Student: The target is a PTS EIIB type-3 domain-containing protein from Bacillota, with this sequence: MNVLLVCQAGMSTAILCKKISEVAEKAGQSLHIEAVGLEKVGPKSQAKQLVMLAPQVRYAVPNVRKEVPAKIPIMVINSTDFGLMNAEGVYQNMMTVVESRK

The starting antibody Fv is: VH: QITLKESGPTLVKPTQTLTLTCTFSGFSLTEEYYSASWIRQPPGKALEWLASIDDEDVKNYNPSLKSRLTVTKDTSKNQVVLTMTNMDPVDTATYYCARTYYALLDYWGQGTLVTVSS VL: DIQMTQSPSSLSTSVGDRVTITCRASQDIKDKLAWYQQKPGKAPKLLIYDATKLQSGVASRFSGSGSGTDFTFTISSLQPEDVATYFCQQQFSFPLTFGQGTKLEIK

Backbone model:
């Protein structure tokens, strides 16, 4: 499953992405997360199954929706989960969103 | 009719903490994807965004001032509060609150001039 | 941070004249630019958002154009009540940033 993570320019999400990938591996889910800034969302979303936004860019949801293909779901990472690096909580929400579109 | 009103001290001494309150009327701070923002304008200078807080308590801070700023919201009072620590004469400005919809500042309070002086 | 550079810093012109103000972003912000009017002693008022869209209740003599990094604000025929300072603001990302303003006067 290919996922796009949208964050502020210069924001480091590497640790969170690594932890989410580890949770997915233990659950038997193939997962690849690419992190980008808002300026690259449109082109980078084309082959993704999910677009997720860091809570700090929640304000950009309508702009992201316009640039992302309509069939691709968009979610915002819960601010508490993001701040605490709660990768299990993030992963569960990702899977809930992806499964509800099927 | 939507109105915003800033309240708090107009004179603060250097090193003191400024606390400003913005009270919303005609609009609920629980409306989805709406935020409240604080913006300041030193006399004769450009506007500077300070902080925002949205309907789900997601906060954004100006990174140059983040260590001095706290923004909070009390939805039961329809109020947003800005706290800015260690005030300095260079912080003398008119402080505005504004309603924010997806980074757009569509309604503004009248502003309150805060002078930082001995 | 996205720097907004506004030009000119001041402008003096006559009633009925066409007024043009420009704003440049330090990076591509798509169409995410707003224009505000601030009259002396008053708070800013939103005029234009998403580069070209008129806010409800705003006179049709105001318009905006541009995308990417270069944006233009136009008053087609200046009226006496348009004496104000005008600001651009990028709506693209935090921190929100503003142009330094253009003071518009009638000579």
């Amino acid at each position: 499953m290919n996922v796009l993570l949208v964050c502020q320019a210069g924001m480091s999400t590497a640790i969170l992405c690594k932890k989410i990938s580890e949770v997915a591996e233990k659950a038997g889910q193939s997962l690849h997360i690419e992190a980008v800034g808002l300026e690259k969302v449109g082109p980078k979303s084309q082959a993704k199954q999910l677009v997720m936004l860091a809570p700090q860019v929640r304000y950009a949801v309508p702009n992201v929706r316009k640039e992302v293909p309509a069939k691709i779901p968009i979610m915002v990472i819960n601010s508490t989960d993001f701040g605490l690096m709660n990768a299990e909580g993030v992963y569960q929400n990702m899977m809930t969103v992806v499964e509800s579109r099927k | 009719q939507i109105t915003l009103k800033e309240s708090g001290p107009t004179l603060v001494k250097p090193t003191q903490t400024l606390t400003l309150t913005c009270t919303f009327s005609g609009f609920s701070l629980t409306e989805e994807y709406y935020s409240a923002s604080w913006i300041r304008q030193p006399p004769g200078k450009a506007l500077e965004w300070l902080a925002s807080i949205d309907d789900e308590d997601v906060k954004n801070y100006n990174p140059s001032l983040k260590s001095r700023l706290t923004v909070t919201k009390d939805t039961s009072k329809n109020q947003v509060v800005l706290t800015m620590t260690n005030m300095d004469p260079v912080d003398t400005a008119t402080y505005y609150c504004a309603r924010t919809y997806y980074a757009l500042l569509d309604y503004w309070g009248q502003g309150t001039l805060v002078t930082v002086s001995s | 941070d996205i720097q907004m550079t506004q030009s000119p810093s001041s402008l003096s012109t006559s009633v009925g004249d066409r007024v043009t103000i420009t704003c440049r972003a330090s990076q591509d912000i798509k169409d995410k630019l707003a224009w505000y009017q601030q009259k002396p002693g008053k708070a800013p008022k939103l005029l234009i958002y998403d580069a070209t869209k008129l806010q409800s209740g705003v006179a049709s003599r105001f318009s905006g154009s541009g995308s990417g990094t270069d944006f233009t604000f136009t008053i087609s025929s200046l009226q006496p009540e348009d004496v104000a300072t005008y600001f651009c603001q990028q709506q693209f990302s935090f921190p929100l940033t503003f142009g330094q303003g253009t003071k518009l006067e009638i000579k």

Where do they meet?

Tutor: Numbering sequentially along each chain, the heavy chain surrounds target Arg58 and reaches the loop residues Gln8 and Pro55. Both chains contact target Tyr59, next to Arg58 in a helix, and the light chain also meets target Leu38, Glu39 and Asn63. All structures and outcomes here are computed, with no affinity measured.

Student: What does heavy N60T do in the opening round?

Tutor: Heavy Asn60, in CDR-H2, hydrogen-bonds to target Gln8. The mutation comes out behind in the prediction, leaving the starting design as the incumbent. The variant cannot be placed reliably, but threonine may be too short for that bond.

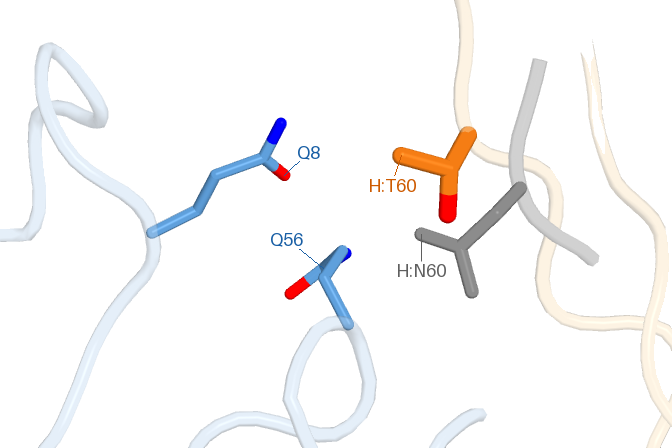
Heavy N60T is shown with target Gln8 and Gln56, with the old side chain gray, the new one orange and target residues blue. These views use one predicted model apiece and draw its polar contacts as dashes; only those that persist from model to model count as bonds in the text.

Student: And heavy N60D + light F92Y?

Tutor: This changes the same asparagine and light Phe92 in CDR-L3, which rests against target Leu38 and Glu39 and hydrogen-bonds through its backbone to Tyr59. The pair is predicted to be harmful. With no dependable structure, neither the added charge nor the hydroxyl can be singled out.

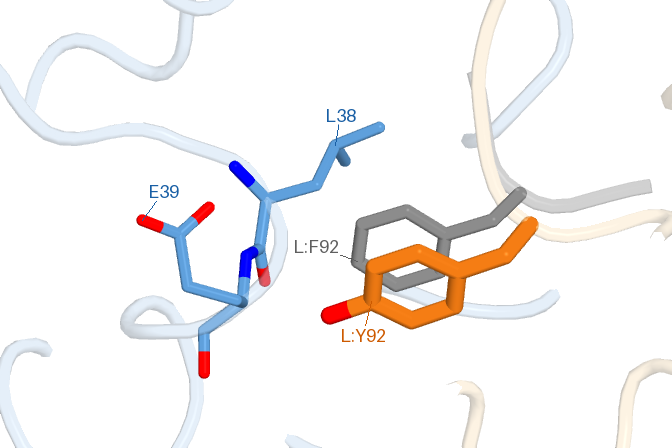
Light F92Y is shown beside target Leu38 and Glu39.

Student: What about light S93L + F94Y?

Tutor: Light Ser93 only grazes target Leu38 and Tyr59, while light Phe94 lies against Tyr59 and makes a backbone hydrogen bond to it. The variant comes out ahead in the prediction and becomes the incumbent. Light Tyr94 keeps those contacts and Leu93 packs against target Leu38, plausibly burying more nonpolar surface, though the gain belongs to the pair.

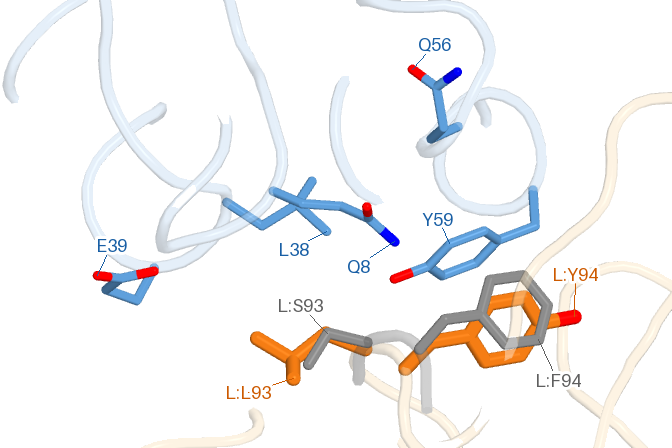
Light S93L + F94Y is shown among target Gln8, Leu38, Glu39, Gln56 and Tyr59.

Student: How does heavy T100S + light Y94F fare?

Tutor: Heavy Thr100, in CDR-H3, has no lasting target contact, and light Tyr94 holds target Tyr59. The changes are predicted to be tolerated, without displacing the incumbent. Light Phe94 still meets that tyrosine, and the backbone bond passes to light Phe92, so the lost hydroxyl seems dispensable.

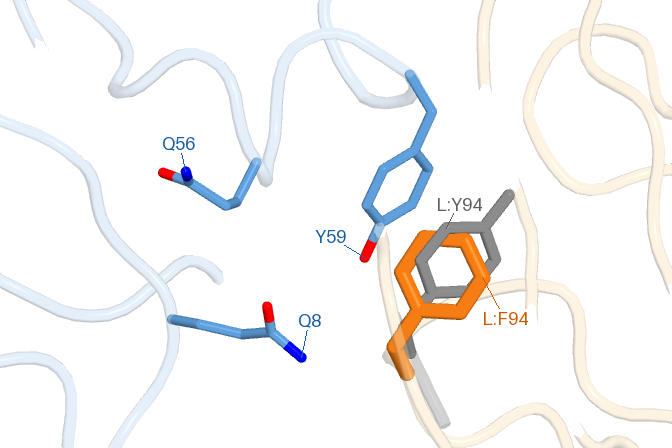
Light Y94F is shown with target Gln8, Gln56 and Tyr59.

Student: Does heavy A103V matter?

Tutor: Heavy Ala103, in CDR-H3, sits against target Tyr59. Valine is predicted to be harmless but no improvement, so alanine stays. The packing persists, suggesting room for a slightly larger group, although light Asp31 loses its salt bridge to target Lys66.

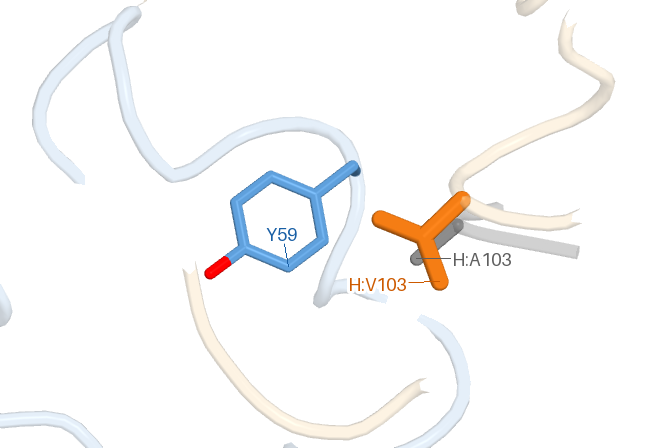
Heavy A103V is shown beside target Tyr59.

Student: What of heavy D54Y?

Tutor: Heavy Asp54, in CDR-H2, forms a salt bridge with target Arg58. The mutation is predicted to be severely damaging. No trustworthy arrangement emerges, probably because a bulky neutral ring replaces a compact partner for the arginine's charge.

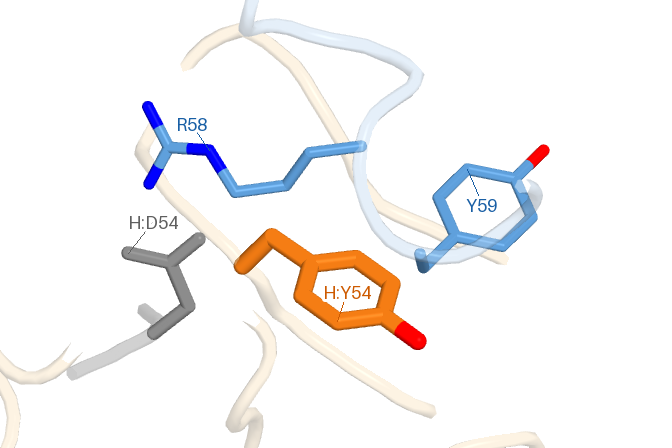
Heavy D54Y is shown with target Arg58 and Tyr59.

Student: And the reversal, light L93S?

Tutor: Light Leu93 leans on target Leu38. Serine comes out about level in the prediction, and the incumbent keeps leucine. Light Ser93 merely brushes target Leu38 and Tyr59, but light Phe92 picks up the Leu38 contact, perhaps compensating. Leucine alone therefore cannot be credited with the earlier gain.

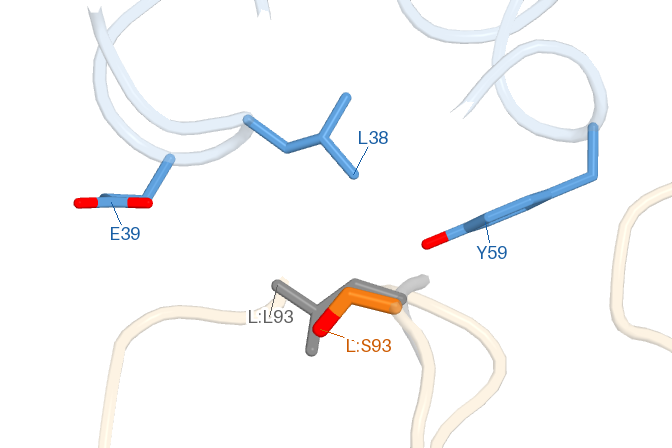
Light L93S is shown near target Leu38, Glu39 and Tyr59.

Student: What happens with light Q91Y?

Tutor: Light Gln91, in CDR-L3, hardly reaches target Asn63. The variant is expected to be a stronger binder and is carried forward. Light Tyr91 only skims target Tyr59, whose hydrogen bond moves from the backbone of light Tyr94 to that of Phe92. The loop may settle differently, but direct contacts do not explain the gain.

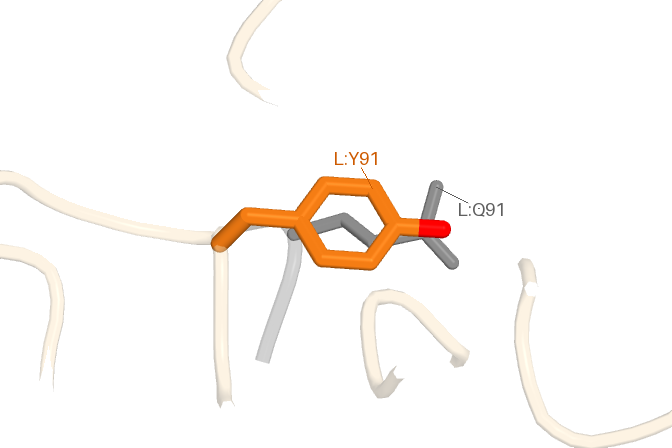
Light Q91Y is shown, with no target residue near enough to draw.

Student: How about light F92N?

Tutor: Light Phe92 covers target Leu38 and Glu39, with its backbone bonded to Tyr59. Asparagine comes out far behind in the prediction. Its contacts are uncertain, but a small polar amide probably cannot replace the ring's broad packing surface.

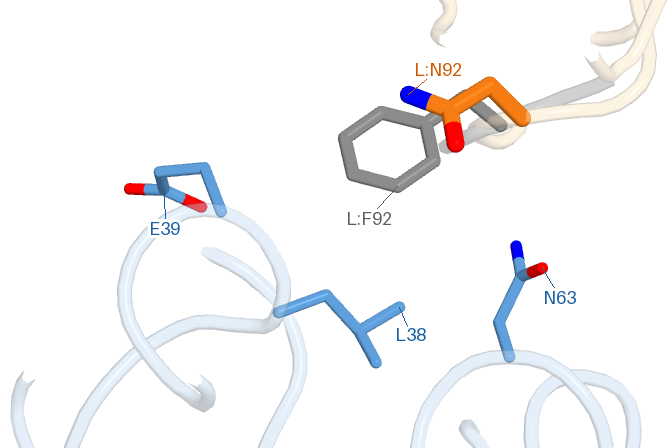
Light F92N is shown with target Leu38, Glu39 and Asn63.

Student: And heavy Y33R + E56S?

Tutor: Heavy Tyr33 in CDR-H1 and Glu56 in CDR-H2 both press against target Arg58, the glutamate also forming a salt bridge. The pair is predicted to be very harmful, and the complex cannot be modelled with confidence. Removing an acid while adding a positive charge near that arginine is a likely cause.

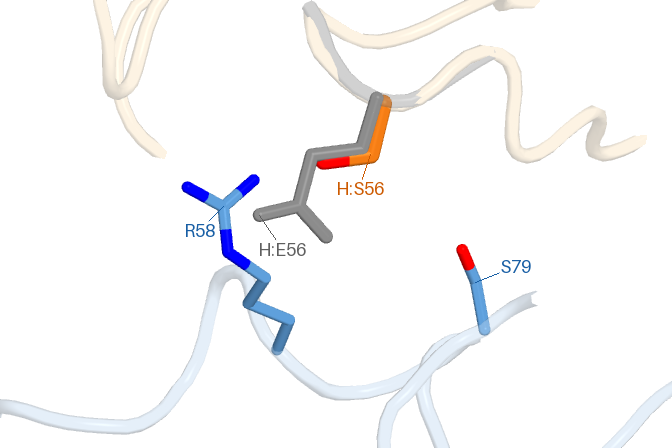
Heavy E56S is overlaid on the earlier design's pose, with target Arg58 and Ser79.

Student: What does light Y94F + L96F do?

Tutor: Light Tyr94 touches target Tyr59, while light Leu96, also in CDR-L3, makes no consistent contact. The combination is predicted to be advantageous and becomes the incumbent. Both new rings meet target Tyr59. Light Phe94 also packs against target Gln8 and Gln56, with a backbone bond to Gln8, and heavy Asn60 switches from that residue to the backbone of Gln56. Fuller enclosure of the target tyrosine may explain the gain.

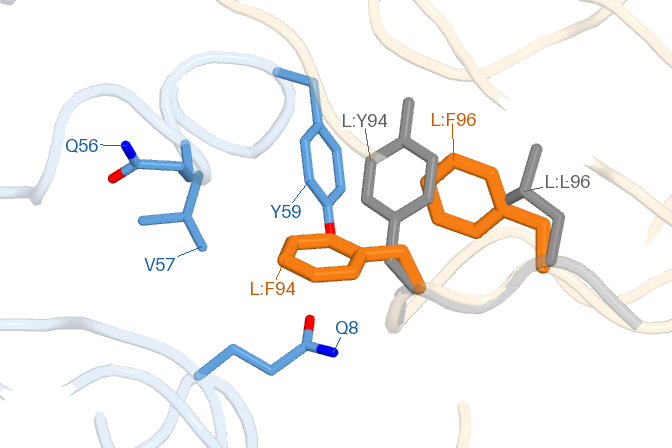
Light Y94F + L96F is shown with target Gln8, Gln56, Val57 and Tyr59.

Student: What about heavy E56W + light K30R + light K32Q?

Tutor: Heavy Glu56 pairs with target Arg58. In CDR-L1, light Lys30 forms a salt bridge with target Glu67, and light Lys32 touches and hydrogen-bonds to target Asn63, close to the positive Lys66. The set is predicted to be helpful and is kept.

Heavy Trp56 gives up the salt bridge but spreads over target Pro55, Arg58, Val76, Asn78 and Ser79, with a backbone bond to Ser79. Light Arg30 keeps the bridge to target Glu67 and bonds to the backbone of Glu39. Light Gln32 still touches target Asn63, while target Lys66 gains light Asp50 as a partner but lies near light Lys53. Heavy Asn60 regains target Gln8 as light Phe94 loses its bond there, and light Phe92 leaves target Leu38. Broader packing and altered charge pairing could both contribute.

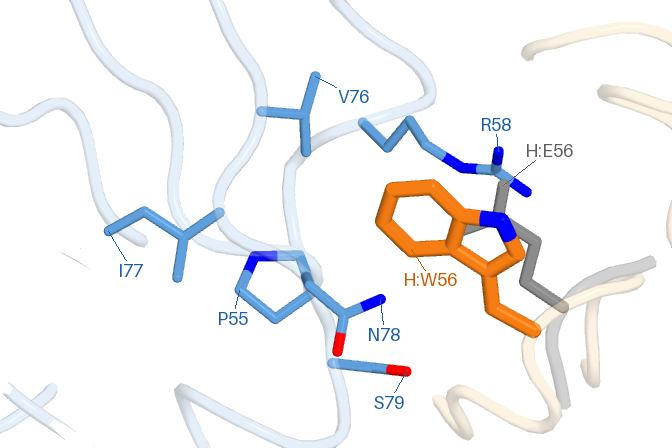
Heavy E56W is shown with target Pro55, Arg58, Val76, Ile77, Asn78 and Ser79.

Student: How does light R30N + F92Q + L93V compare?

Tutor: Light Arg30 engages target Glu39 and Glu67, light Phe92 meets Glu39 and Tyr59, and light Leu93 covers Leu38. This variant is expected to be a weaker binder. Both new amides hydrogen-bond to target Glu67, and light Gln92 also to Asn63, but light Val93 scarcely reaches Glu39. Heavy Trp56 loses its packing with target Ser79, as does light Phe94 with Tyr59. The new bonds apparently cannot repay the lost salt bridge and packing.

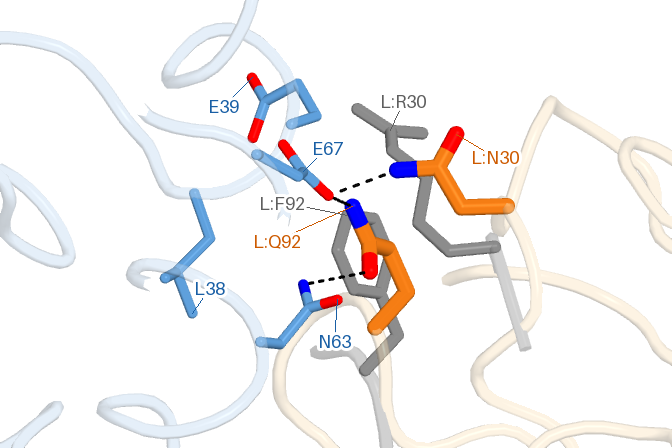
Light R30N + F92Q is shown with target Leu38, Glu39, Asn63 and Glu67.

Student: And light R30I + Q32N?

Tutor: Light Arg30 links target Glu67 and the Glu39 backbone, while light Gln32 rests on target Asn63. The prediction puts this pair far behind. Light Ile30 touches target Glu67 without balancing its charge, light Asn32 hydrogen-bonds to Asn63, and heavy Asn60 loses its bond to Gln8. Losing arginine's polar contacts is a plausible cause, though this round does not isolate it.

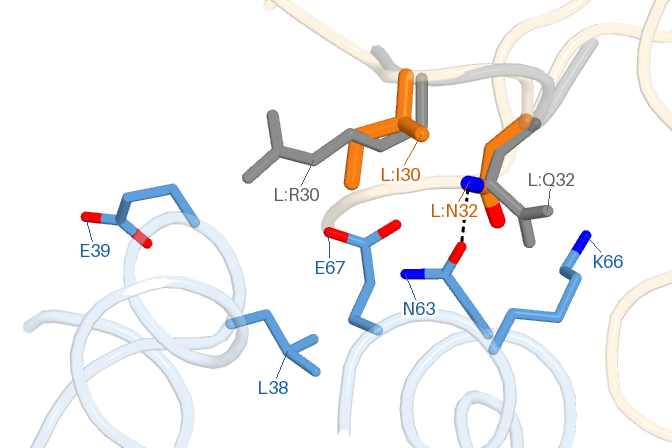
Light R30I + Q32N is shown with target Leu38, Glu39, Asn63, Lys66 and Glu67.

Student: What follows from heavy W56Y + light F92P?

Tutor: Heavy Trp56 spans the patch around target Pro55 and Ser79, and light Phe92 contacts target Glu39 and Tyr59. The result is expected to be a much weaker binder, with no reliable placement. Tyrosine offers less surface, and proline removes an aromatic ring and constrains the backbone, so either could be responsible.

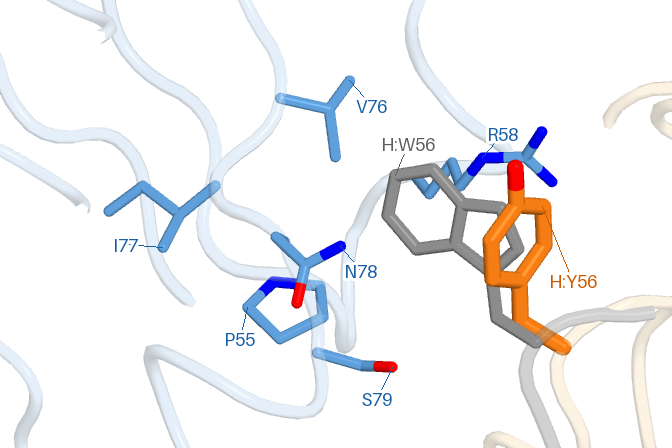
Heavy W56Y is shown with target Pro55, Arg58 and Val76 through Ser79.

Student: How about light D31L + F96H?

Tutor: Light Asp31, in CDR-L1, forms a salt bridge with target Lys66, and light Phe96 flanks target Tyr59. The pair is predicted to be damaging. Light Leu31 finds no stable partner, light His96 still meets the tyrosine, and heavy Trp56 loses its packing with target Ser79. The missing bridge and the more polar ring may both matter.

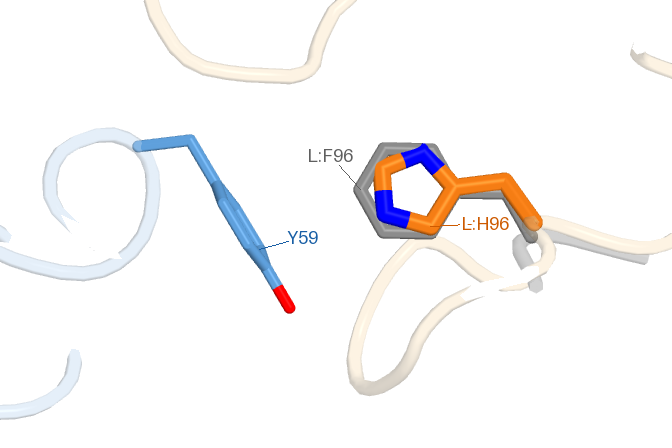
Light F96H is shown beside target Tyr59.

Student: What does heavy W56N do?

Tutor: Heavy Trp56 covers target Pro55, Arg58, Val76, Asn78 and Ser79. Asparagine comes out behind in the prediction. It makes only glancing contact with target Arg58 and Ser79, which suggests that tryptophan's large surface matters in itself.

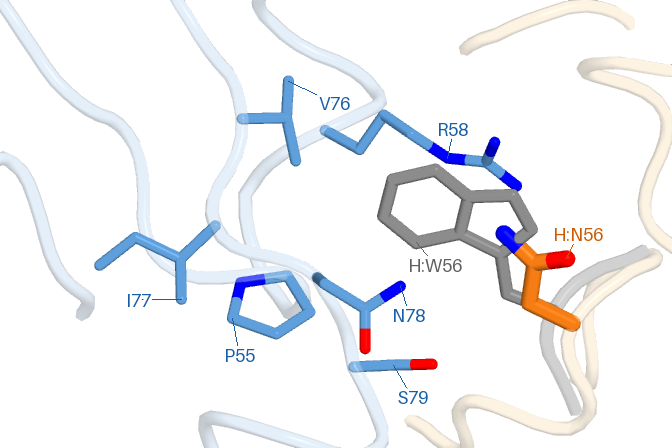
Heavy W56N is shown with target Pro55, Arg58 and Val76 through Ser79.

Student: Which design leads overall?

Tutor: The incumbent from round twelve comes out far ahead of the start in the prediction, with a confidently modelled interface. It carries heavy E56W and light K30R + K32Q + Q91Y + S93L + L96F, and its sequence is: VH: QITLKESGPTLVKPTQTLTLTCTFSGFSLTEEYYSASWIRQPPGKALEWLASIDDWDVKNYNPSLKSRLTVTKDTSKNQVVLTMTNMDPVDTATYYCARTYYALLDYWGQGTLVTVSS VL: DIQMTQSPSSLSTSVGDRVTITCRASQDIRDQLAWYQQKPGKAPKLLIYDATKLQSGVASRFSGSGSGTDFTFTISSLQPEDVATYFCQQYFLFPFTFGQGTKLEIK

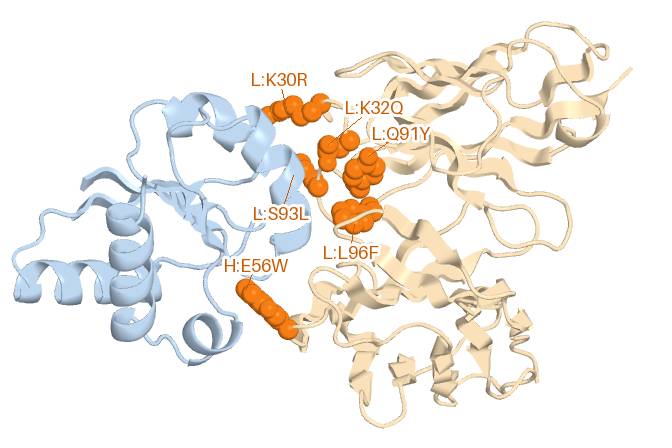
The whole final complex is shown with the target pale blue, the binder pale orange and side chains that differ from the start as orange spheres.

Student: What does this target want from a binder?

Tutor: Around target Arg58, the predictions favor acids and rings: heavy Asp54 and Asp55, Tyr33, and a broad Trp56 reaching toward target Ser79. Target Tyr59 suits an enclosure of heavy Tyr102, a small nonpolar residue at heavy 103, and light Phe94 and Phe96. Heavy Asn60 supplies an amide for target Gln8.

On the light chain, the predictions favor Phe92 against target Glu39, Arg30 and Asp31 opposite target Glu67 and Lys66, and neutral Gln32 by target Asn63, although the CDR-L1 evidence comes from combined mutations. Light Tyr91 helps for unclear reasons, and light 93 accepts leucine or serine. The changes to avoid are replacing heavy Asp54 with a bulky neutral residue, shortening heavy Asn60, trading interface rings for small polar groups, and putting hydrophobic residues in place of the CDR-L1 salt bridges.